# Substitutions in an antibody Fv against ribonuclease P protein

Target, the ribonuclease P protein component from the Nitrospinae/Tectomicrobia group: MRIRRGAEFALVLRKGRKRGNPLFTLHILRTEGAAVRLGVIASRGAGGAVQRNRAKRLLREAFRRLRPGLPPGLDMVAVAKRPLAEAGLSDVEGALRDALDRSGR

Starting antibody Fv: VH: QVQLVQSGAEVKKPGASVKVSCKAFGYTFTDYLMHWVRQAPGQGLEWVGWIVIFIDLTKYAQKFQGRVTMTRDTSISTAYMELSRLRSDDTAVYYCARDDNDIVYDVMAVWGQGTMVTVSS VL: DIQMTQSPSSVSASVGDRVTIACRASQDIDLLLNWYQQRPGKAPQLLIYAADELDSGVPSRFSGSGSGTDFTLTINSLQPEDFATYYCQQFDDYPLTFGGGTKLEIK

Here is the predicted structure of the unmutated complex.
């Protein structure tokens, strides 16, 4: 359940509601379909290749754990920050849940 | 209105420990990362480490590993840095500095006023 | 550790002058560099992040440029409040490291 096209990333980044925390910035766009999708961006600012791959893995796994409880029609982009690769999965899941809860308010 | 207010100056003897506090105002304390940076008299800036407040995750510069502990008390919106086995070359102003959640890069966007720690025999 | 070398260590200038400050990294750090201003007796303040992005509220007379290993801070039409020490800081790898600083003094 990934966003795979550059234009889709750009739309979420431009139009989505932004929520930041020390591990990542989350952009959230409500859509009309049923899909709940996540795109992950990890640039060099998020660390070296190993750190960036870990950051992507952590966000995708955290999303998979949360996805069953989410309302339909969500496109999201998470932009990884440097500290993310230092965190554990449960911490990333907690941060993602908190960002989604604040967005629904 | 965002402000970081640090504890007052400290004078310590070699071998002692110091614990500097940094109280946060005007924002949700648990949403941010806090850096600690020091500056010896007449010298430049040196990064000590950071703490991610909501999960108590820390990262220290290697030269401080084993002597520094960064903690926080979320009930009073306060971050702490404790440095043990003090030496004269630990004499410095110690700053806390908050990140910026809207900037995806590591930045030190808001700074406390600094805490002078003097280590003298 | 990534070493950051600033030059010059100090510079004397007059109000209205154009000043440039150099910062060199010991390895390629892409655009992952910040600039801070520290006025005498005060804490540092963020000026520029990611080499060339002005922080909110920073006057347009400040500009940053460079990538890789060589970076420049430029102040056009120097003002009295600009007399301070300037630090570059890399965030490509831990530990985060600062340059030695450049002190800008009144001529």
């Amino acid at each position: 359940m990934r966003i795979r096209r550059g234009a889709e990333f750009a739309l979420v980044l431009r139009k989505g509601r932004k929520r930041g925390n020390p591990l990542f910035t989350l952009h959230i766009l409500r859509t009309e379909g049923a899909a709940v999708r996540l795109g992950v961006i990890a640039s060099r600012g998020a660390g070296g290749a190993v750190q960036r791959n870990r950051a992507k893995r952590l966000l995708r796994e955290a999303f998979r754990r949360l996805r069953p409880g989410l309302p339909p029609g969500l496109d999201m982009v998470a932009v990884a920050k440097r500290p993310l690769a230092e965190a554990g999965l449960s911490d990333v899941e907690g941060a993602l849940r908190d960002a989604l809860d604040r967005s629904g308010r | 209105q965002v402000q970081l207010v640090q504890s007052g100056a400290e004078v310590k003897k070699p071998g002692a420990s110091v614990k500097v506090s940094c109280k946060a105002f005007g924002y949700t304390f648990t949403d941010y990362l806090m850096h600690w940076v020091r500056q010896a008299p007449g010298q430049g800036l040196e990064w000590v480490g950071w703490i991610v407040i909501f999960i108590d995750l820390t990262k220290y510069a290697q030269k401080f590993q084993g002597r520094v502990t960064m903690t926080r008390d979320t009930s009073i919106s306060t971050a702490y840095m404790e440095l043990s086995r003090l030496r004269s070359d630990d004499t410095a102003v110690y700053y806390c500095a908050r990140d910026d959640n809207d900037i995806v890069y590591d930045v030190m966007a808001v700074w406390g006023q600094g805490t002078m720690v003097t280590v003298s025999s | 550790d990534i070493q950051m070398t600033q030059s010059p260590s100090s510079v004397s200038a007059s109000v209205g002058d154009r000043v440039t400050i150099a910062c060199r990294a010991s390895q390629d750090i892409d655009l992952l560099l910040n600039w801070y201003q520290q006025r005498p007796g005060k804490a540092p303040q963020l000026l520029i992040y990611a080499a060339d992005e002005l922080d909110s509220g920073v006057p347009s007379r400040f500009s940053g440029s460079g990538s890789g290993t060589d970076f420049t801070l430029t102040i056009n039409s120097l003002q009295p409040e600009d007399f301070a020490t300037y630090y570059c800081q890399q965030f490509d790898d831990y530990p985060l490291t600062f340059g030695g600083g450049t002190k800008l003094e009144i001529k």

The site on the target includes strand residues Lys18, Gly20 and Asn21, loop residues Pro22 and Lys81, and helical residues Arg44, Arg82, Pro83 and Glu86. All structures and binding effects described here are predicted by computation, not measured at the bench.

Binder residues are labelled heavy or light, and all others belong to the target. Numbering is sequential along each chain. Each candidate is built on and compared with the template, the best design so far.

## 1. Light Asp30Glu

Light Asp30, in CDR-L1, rests against target Arg44. What happens when this acid is lengthened?

Result: Computed binding goes down, and the complex cannot be modelled reliably. The charge is unchanged, so the extra length probably fits poorly.

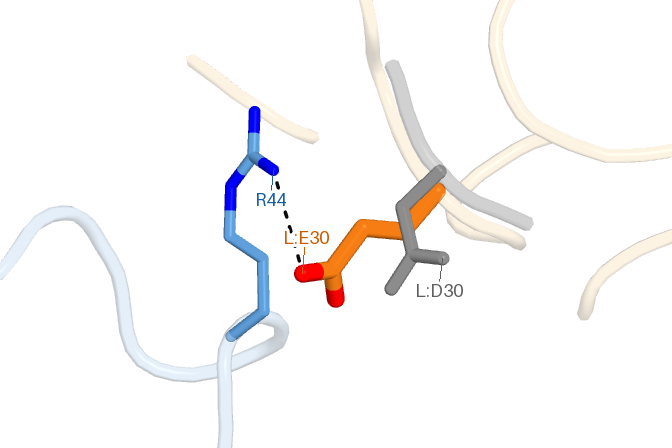
Light Asp30Glu beside target Arg44, with the old side chain gray, the new one orange and the target blue. Throughout, dashed lines are the polar contacts of just the one model drawn; a bond that most other predictions lack is treated as absent in the text.

## 2. Light Asp28Glu

Light Asp28, also in CDR-L1, makes a salt bridge and a backbone hydrogen bond with target Arg44. How does glutamate compare?

Result: The candidate underperforms badly in silico, and its placement is uncertain. The pairing with Arg44 may depend on the shorter reach of aspartate.

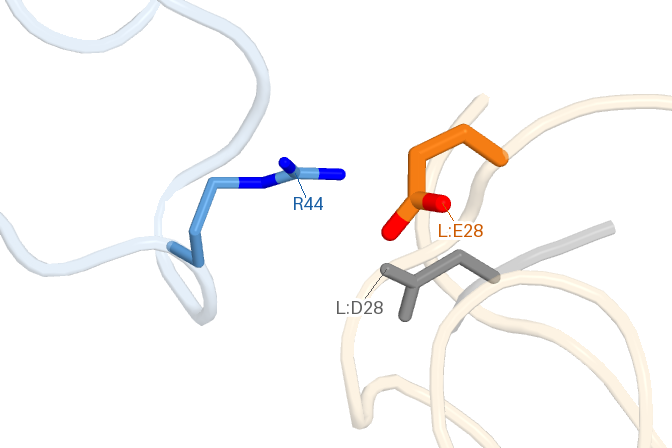
Light Asp28Glu beside target Arg44.

## 3. Heavy Tyr32Arg

Heavy Tyr32, in CDR-H1, only grazes target Pro22. What does a flexible, positive side chain do here?

Result: It is expected to hurt greatly, and no dependable binding geometry emerges. The slight original contact does not explain so large an effect.

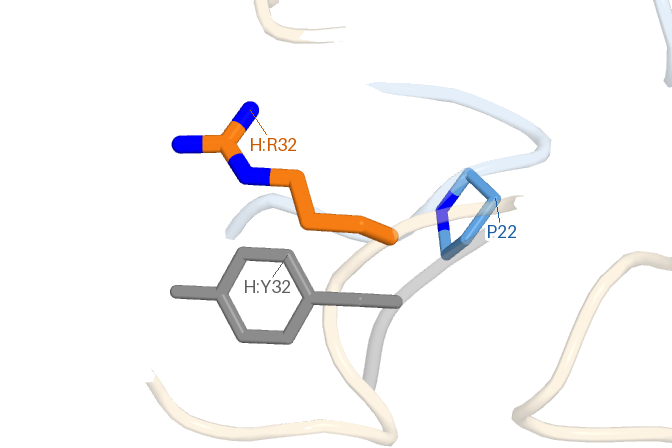
Heavy Tyr32Arg near target Pro22.

## 4. Heavy Trp50Ala

Heavy Trp50, in CDR-H2, lies against target Pro83 and Glu86. What follows from trimming it to a methyl group?

Result: Computed binding falls steeply, with no trustworthy model of the complex. Alanine probably cannot cover the surface that the broad indole ring does.

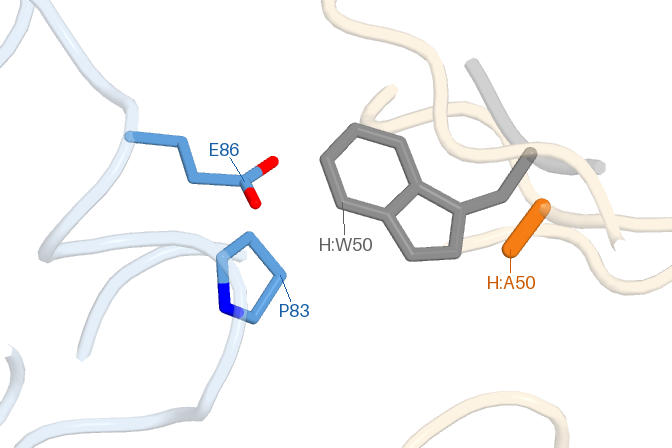
Heavy Trp50Ala with target Pro83 and Glu86.

## 5. Heavy Asp31Ser and heavy Asn101Asp

Heavy Asp31, in CDR-H1, forms a salt bridge with target Arg102 but sits near the like-charged Asp98. Heavy Asn101, in CDR-H3, touches target Gly20 and Asn21 and has a backbone hydrogen bond to Lys81. What if one loop loses an acid and the other gains one?

Result: The pair underperforms in silico, and its contacts are unresolved. This candidate alone cannot separate the two effects.

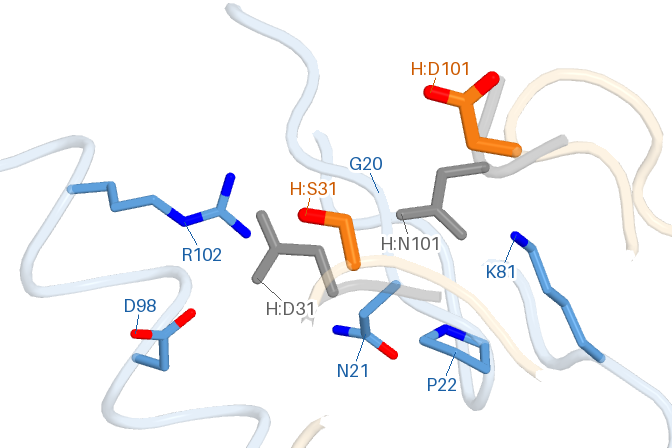
Heavy Asp31Ser and heavy Asn101Asp with target Gly20, Asn21, Pro22, Lys81, Asp98 and Arg102.

## 6. Heavy Tyr32Asp

How does a short acid fare in place of heavy Tyr32, which brushes target Pro22?

Result: Computed binding drops sharply, and the Fv has no clear placement. Since both charges do poorly here, the aromatic ring may support the shape of the loop.

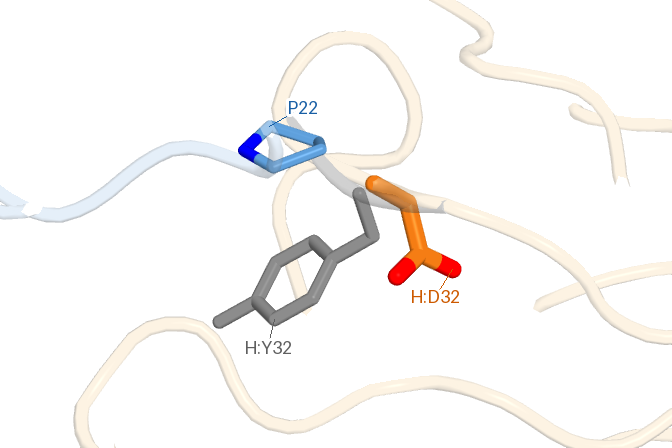
Heavy Tyr32Asp near target Pro22.

## 7. Heavy Phe54Ile

Heavy Phe54, in CDR-H2, leans on target Ala95. What happens when a branched hydrophobic side chain replaces the ring?

Result: The substitution is expected to hurt severely, leaving the bound arrangement in doubt. This template may rely on the reach of the ring.

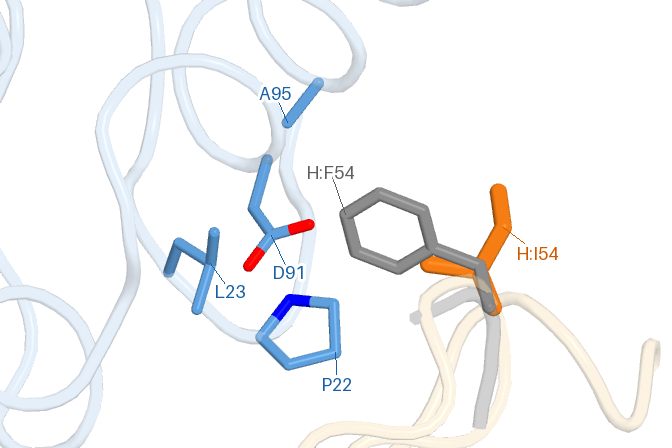
Heavy Phe54Ile with target Pro22, Leu23, Asp91 and Ala95.

## 8. Heavy Asp31Ser

Heavy Asp31 pairs with target Arg102 while lying close to target Asp98. What does neutral serine do on its own?

Result: Computed binding goes up, and this candidate becomes the template. Heavy Ser31 only skims target Asn21 and Pro22, so relief from repulsion plausibly outweighs the lost salt bridge. By comparison, heavy Asn101Asp is the likely liability in candidate 5.

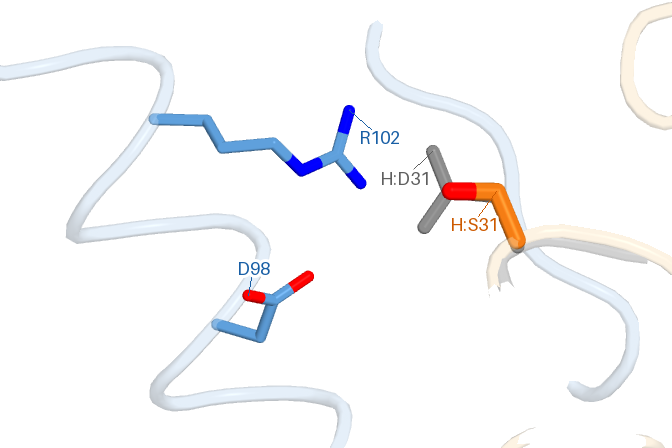
Heavy Asp31Ser with target Asp98 and Arg102.

## 9. Heavy Asp99Leu

Heavy Asp99, in CDR-H3, makes marginal contact with target Lys81. How does a nonpolar residue compare?

Result: Computed binding is about level, and the template stays. Heavy Leu99 grazes target Pro22, while light Tyr94 gains contact with Glu86. These small changes may offset each other.

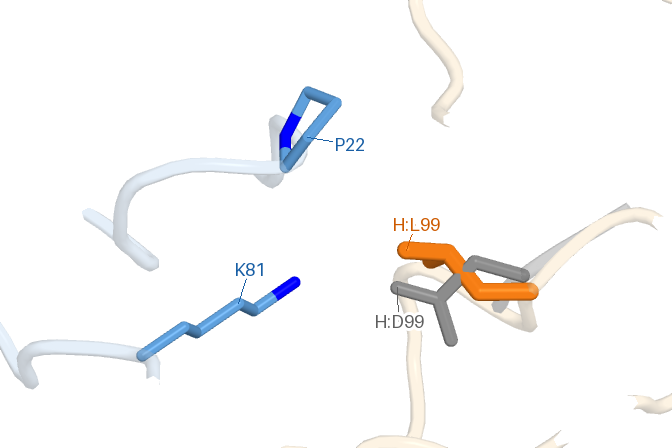
Heavy Asp99Leu with target Pro22 and Lys81.

## 10. Heavy Trp50Val

What does valine, somewhat larger than alanine, do where heavy Trp50 covers target Pro83 and Glu86?

Result: It underperforms by a wide margin in silico. Heavy Val50 has no lasting target contact, and heavy Leu57 leaves Ala87. Heavy Val52 reaches Pro83, heavy Ile55 meets Ala87 and heavy Asp106 forms a salt bridge with Arg82, but these gains apparently cannot replace the large ring.

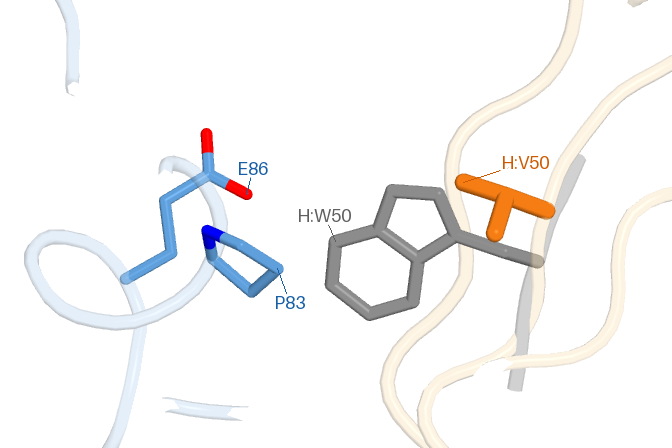
Heavy Trp50Val with target Pro83 and Glu86.

## 11. Heavy Trp50Pro and light Asp92Ile

Heavy Trp50 contacts target Pro83 and Glu86, and light Asp92, in CDR-L3, forms a salt bridge with Arg44. What comes of changing both?

Result: Computed binding goes far down, with no credible docked structure. Losing the ring could be enough to account for this, so the effect of light Asp92Ile remains unknown.

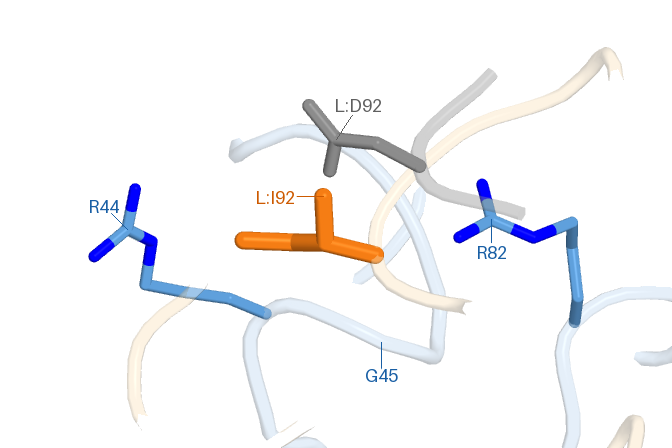
Light Asp92Ile with target Arg44, Gly45 and Arg82.

## 12. Heavy Leu33Trp and light Asp30Gln

Heavy Leu33, in CDR-H1, sits against target Pro22 and Pro83, and light Asp30 against Arg44. How do a larger ring and a neutral amide fare together?

Result: They are expected to hurt. Heavy Trp33 touches both prolines plus target Lys81 and Arg82, light Gln30 disengages, and the Fv shifts. Heavy Val52 meets Pro83, heavy Tyr105 meets Arg44, and heavy Asn101 gains a hydrogen bond to Lys81. However, heavy Asn101 leaves Gly20 and Asn21, and heavy Asp102 loses its backbone hydrogen bond to Lys18. Moving off that strand may be the cost, though neither substitution is isolated.

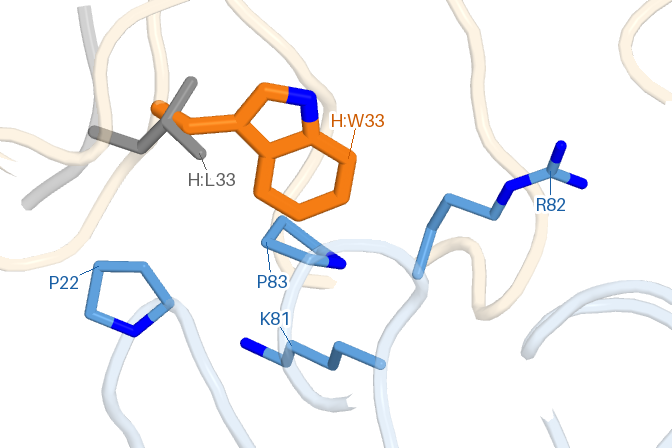
Heavy Leu33Trp with target Pro22, Lys81, Arg82 and Pro83.

## 13. Light Asp55His

Light Asp55, in CDR-L2, has no consistent contact with the target. What does histidine do there?

Result: The candidate outperforms in silico and becomes the template. Light His55 makes no regular contact either, so the interface does not explain the gain. An indirect effect of removing negative charge is possible.

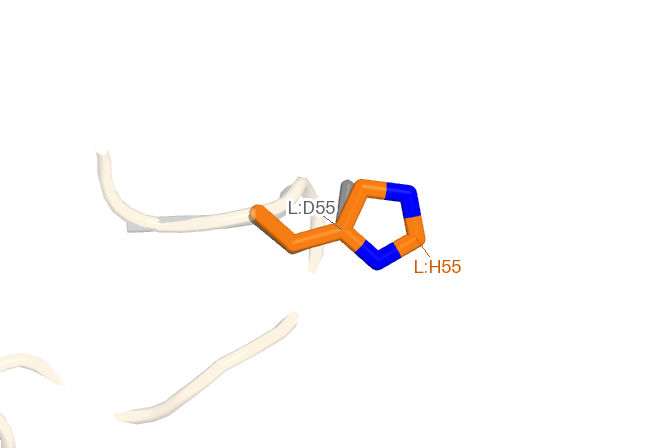
Light Asp55His, with no target residue near enough to draw.

## 14. Heavy Lys59His

Heavy Lys59, in CDR-H2, lies along target Glu86 and forms a salt bridge with it. How does histidine compare?

Result: Computed binding hardly moves, so lysine is retained. Heavy His59 touches and hydrogen bonds to Glu86, and heavy Asn101 picks up a backbone hydrogen bond to Lys81. The new bonds seem to compensate for the salt bridge.

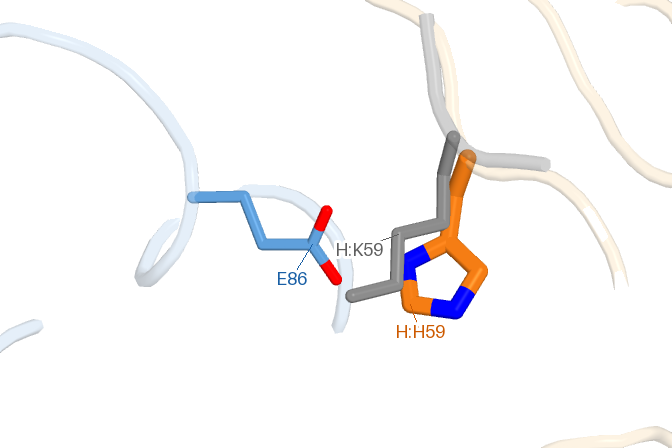
Heavy Lys59His beside target Glu86.

## 15. Light Leu96Phe

Light Leu96, in CDR-L3, does not steadily touch the target. What happens with an aromatic side chain?

Result: It is expected to help and joins the template. Light Phe96 presses against target Arg82, whose salt bridge passes from light Asp93 to heavy Asp106, now also packed against it. Heavy Ile103 adds a backbone hydrogen bond to Lys81. Aromatic rings suit the flat, charged end of arginine, and this one may help position Arg82.

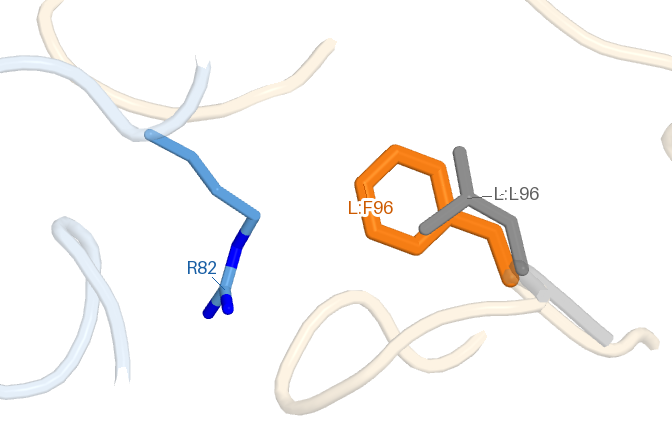
Light Leu96Phe beside target Arg82.

## 16. Light Phe91Ile and light Asp93Glu

In CDR-L3, light Phe91 makes a backbone hydrogen bond to target Arg82, which light Asp93 now just brushes. What do a smaller hydrophobic residue and a longer acid do together?

Result: Computed binding rises, and both substitutions are carried forward. Light Ile91 keeps the hydrogen bond, and light Glu93 remains peripheral. The contacts do not reveal the cause, and neither substitution can be credited alone.

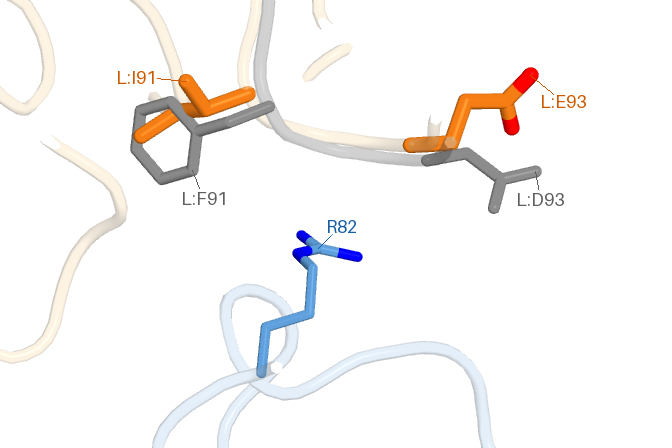
Light Phe91Ile and light Asp93Glu near target Arg82.

## 17. Heavy Asp106Gly

Heavy Asp106, in CDR-H3, sits against target Arg82 in a salt bridge. What follows from removing its side chain?

Result: The candidate underperforms heavily in silico. Heavy Gly106 loses touch with the target, and Lys81 loses its salt bridge with heavy Asp99 and its backbone hydrogen bond with heavy Ile103. Heavy Asn101 trades Gly20 for Pro22 and hydrogen bonds to Lys81, which heavy Tyr105 also reaches. The aspartate probably both holds Arg82 and organizes the loop.

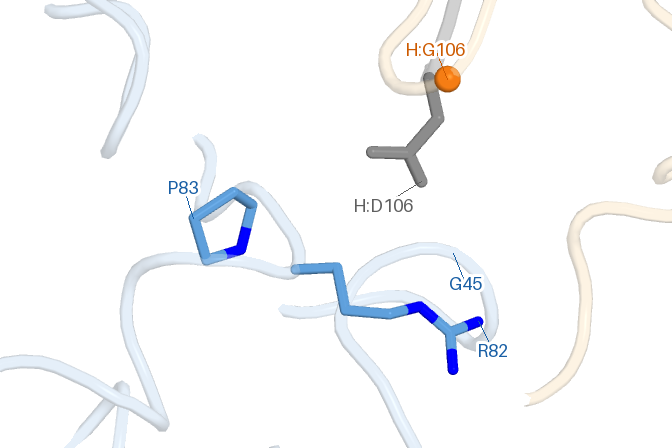
Heavy Asp106Gly with target Gly45, Arg82 and Pro83.

## 18. Heavy Phe54Ile

In the current template, heavy Phe54 contacts target Pro22, Leu23 and Ala95. How does isoleucine fare in this setting?

Result: Computed binding is essentially unchanged, and phenylalanine stays. Heavy Ile54 has no persistent target contact, so the contacts do not explain the contrast with candidate 7. The substitutions adopted since then may make the ring less necessary.

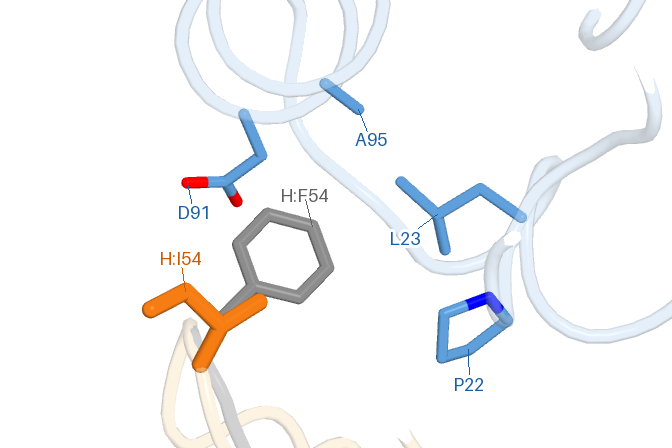
Heavy Phe54Ile with target Pro22, Leu23, Asp91 and Ala95.

## The best design

Candidate 16 ranks highest and far outperforms the start in silico. It carries heavy Asp31Ser with light Asp55His, light Phe91Ile, light Asp93Glu and light Leu96Phe.

Its sequence: VH: QVQLVQSGAEVKKPGASVKVSCKAFGYTFTSYLMHWVRQAPGQGLEWVGWIVIFIDLTKYAQKFQGRVTMTRDTSISTAYMELSRLRSDDTAVYYCARDDNDIVYDVMAVWGQGTMVTVSS VL: DIQMTQSPSSVSASVGDRVTIACRASQDIDLLLNWYQQRPGKAPQLLIYAADELHSGVPSRFSGSGSGTDFTLTINSLQPEDFATYYCQQIDEYPFTFGGGTKLEIK

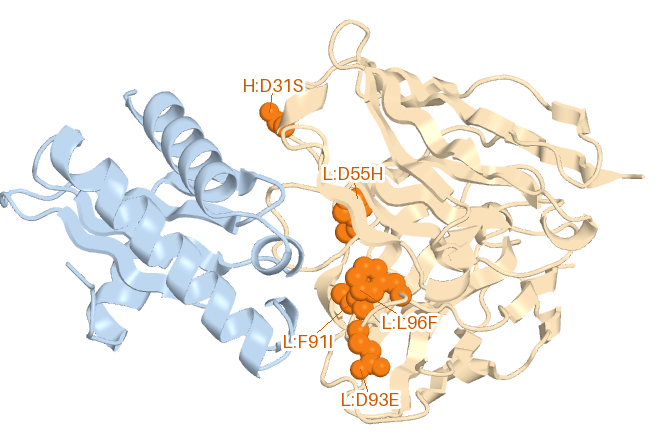
The final complex, with the target pale blue, the binder pale orange and side chains that differ from the start as orange spheres.

## What this target wants from a binder

The predictions favor short acids and aromatic rings around the target's basic residues. Arg82 is held by heavy Asp106, light Tyr94 and light Phe96, with backbone hydrogen bonds from light Ile91 and light Asp92. Arg44 is met by light Asp28, light Asp30 and light Asp92, alongside light Leu32. Heavy Asn101 and its neighbours engage Lys81 and the strand around Gly20.

The patch around target Pro22 and Pro83 suits nonpolar side chains, including heavy Leu33 and especially the large ring of heavy Trp50. The models prefer tyrosine to a charged residue at heavy 32, and serine to aspartate at heavy 31, near target Asp98. Target Glu86 accepts lysine or histidine at heavy 59, and histidine is favored at light 55 for unclear reasons.

The predictions argue against shrinking heavy Trp50, lengthening light Asp28 or light Asp30, removing the side chain of heavy Asp106 and, probably, placing an acid at heavy 101. Heavy Phe54 is safest kept, since the computed cost of replacing it depends on the rest of the design.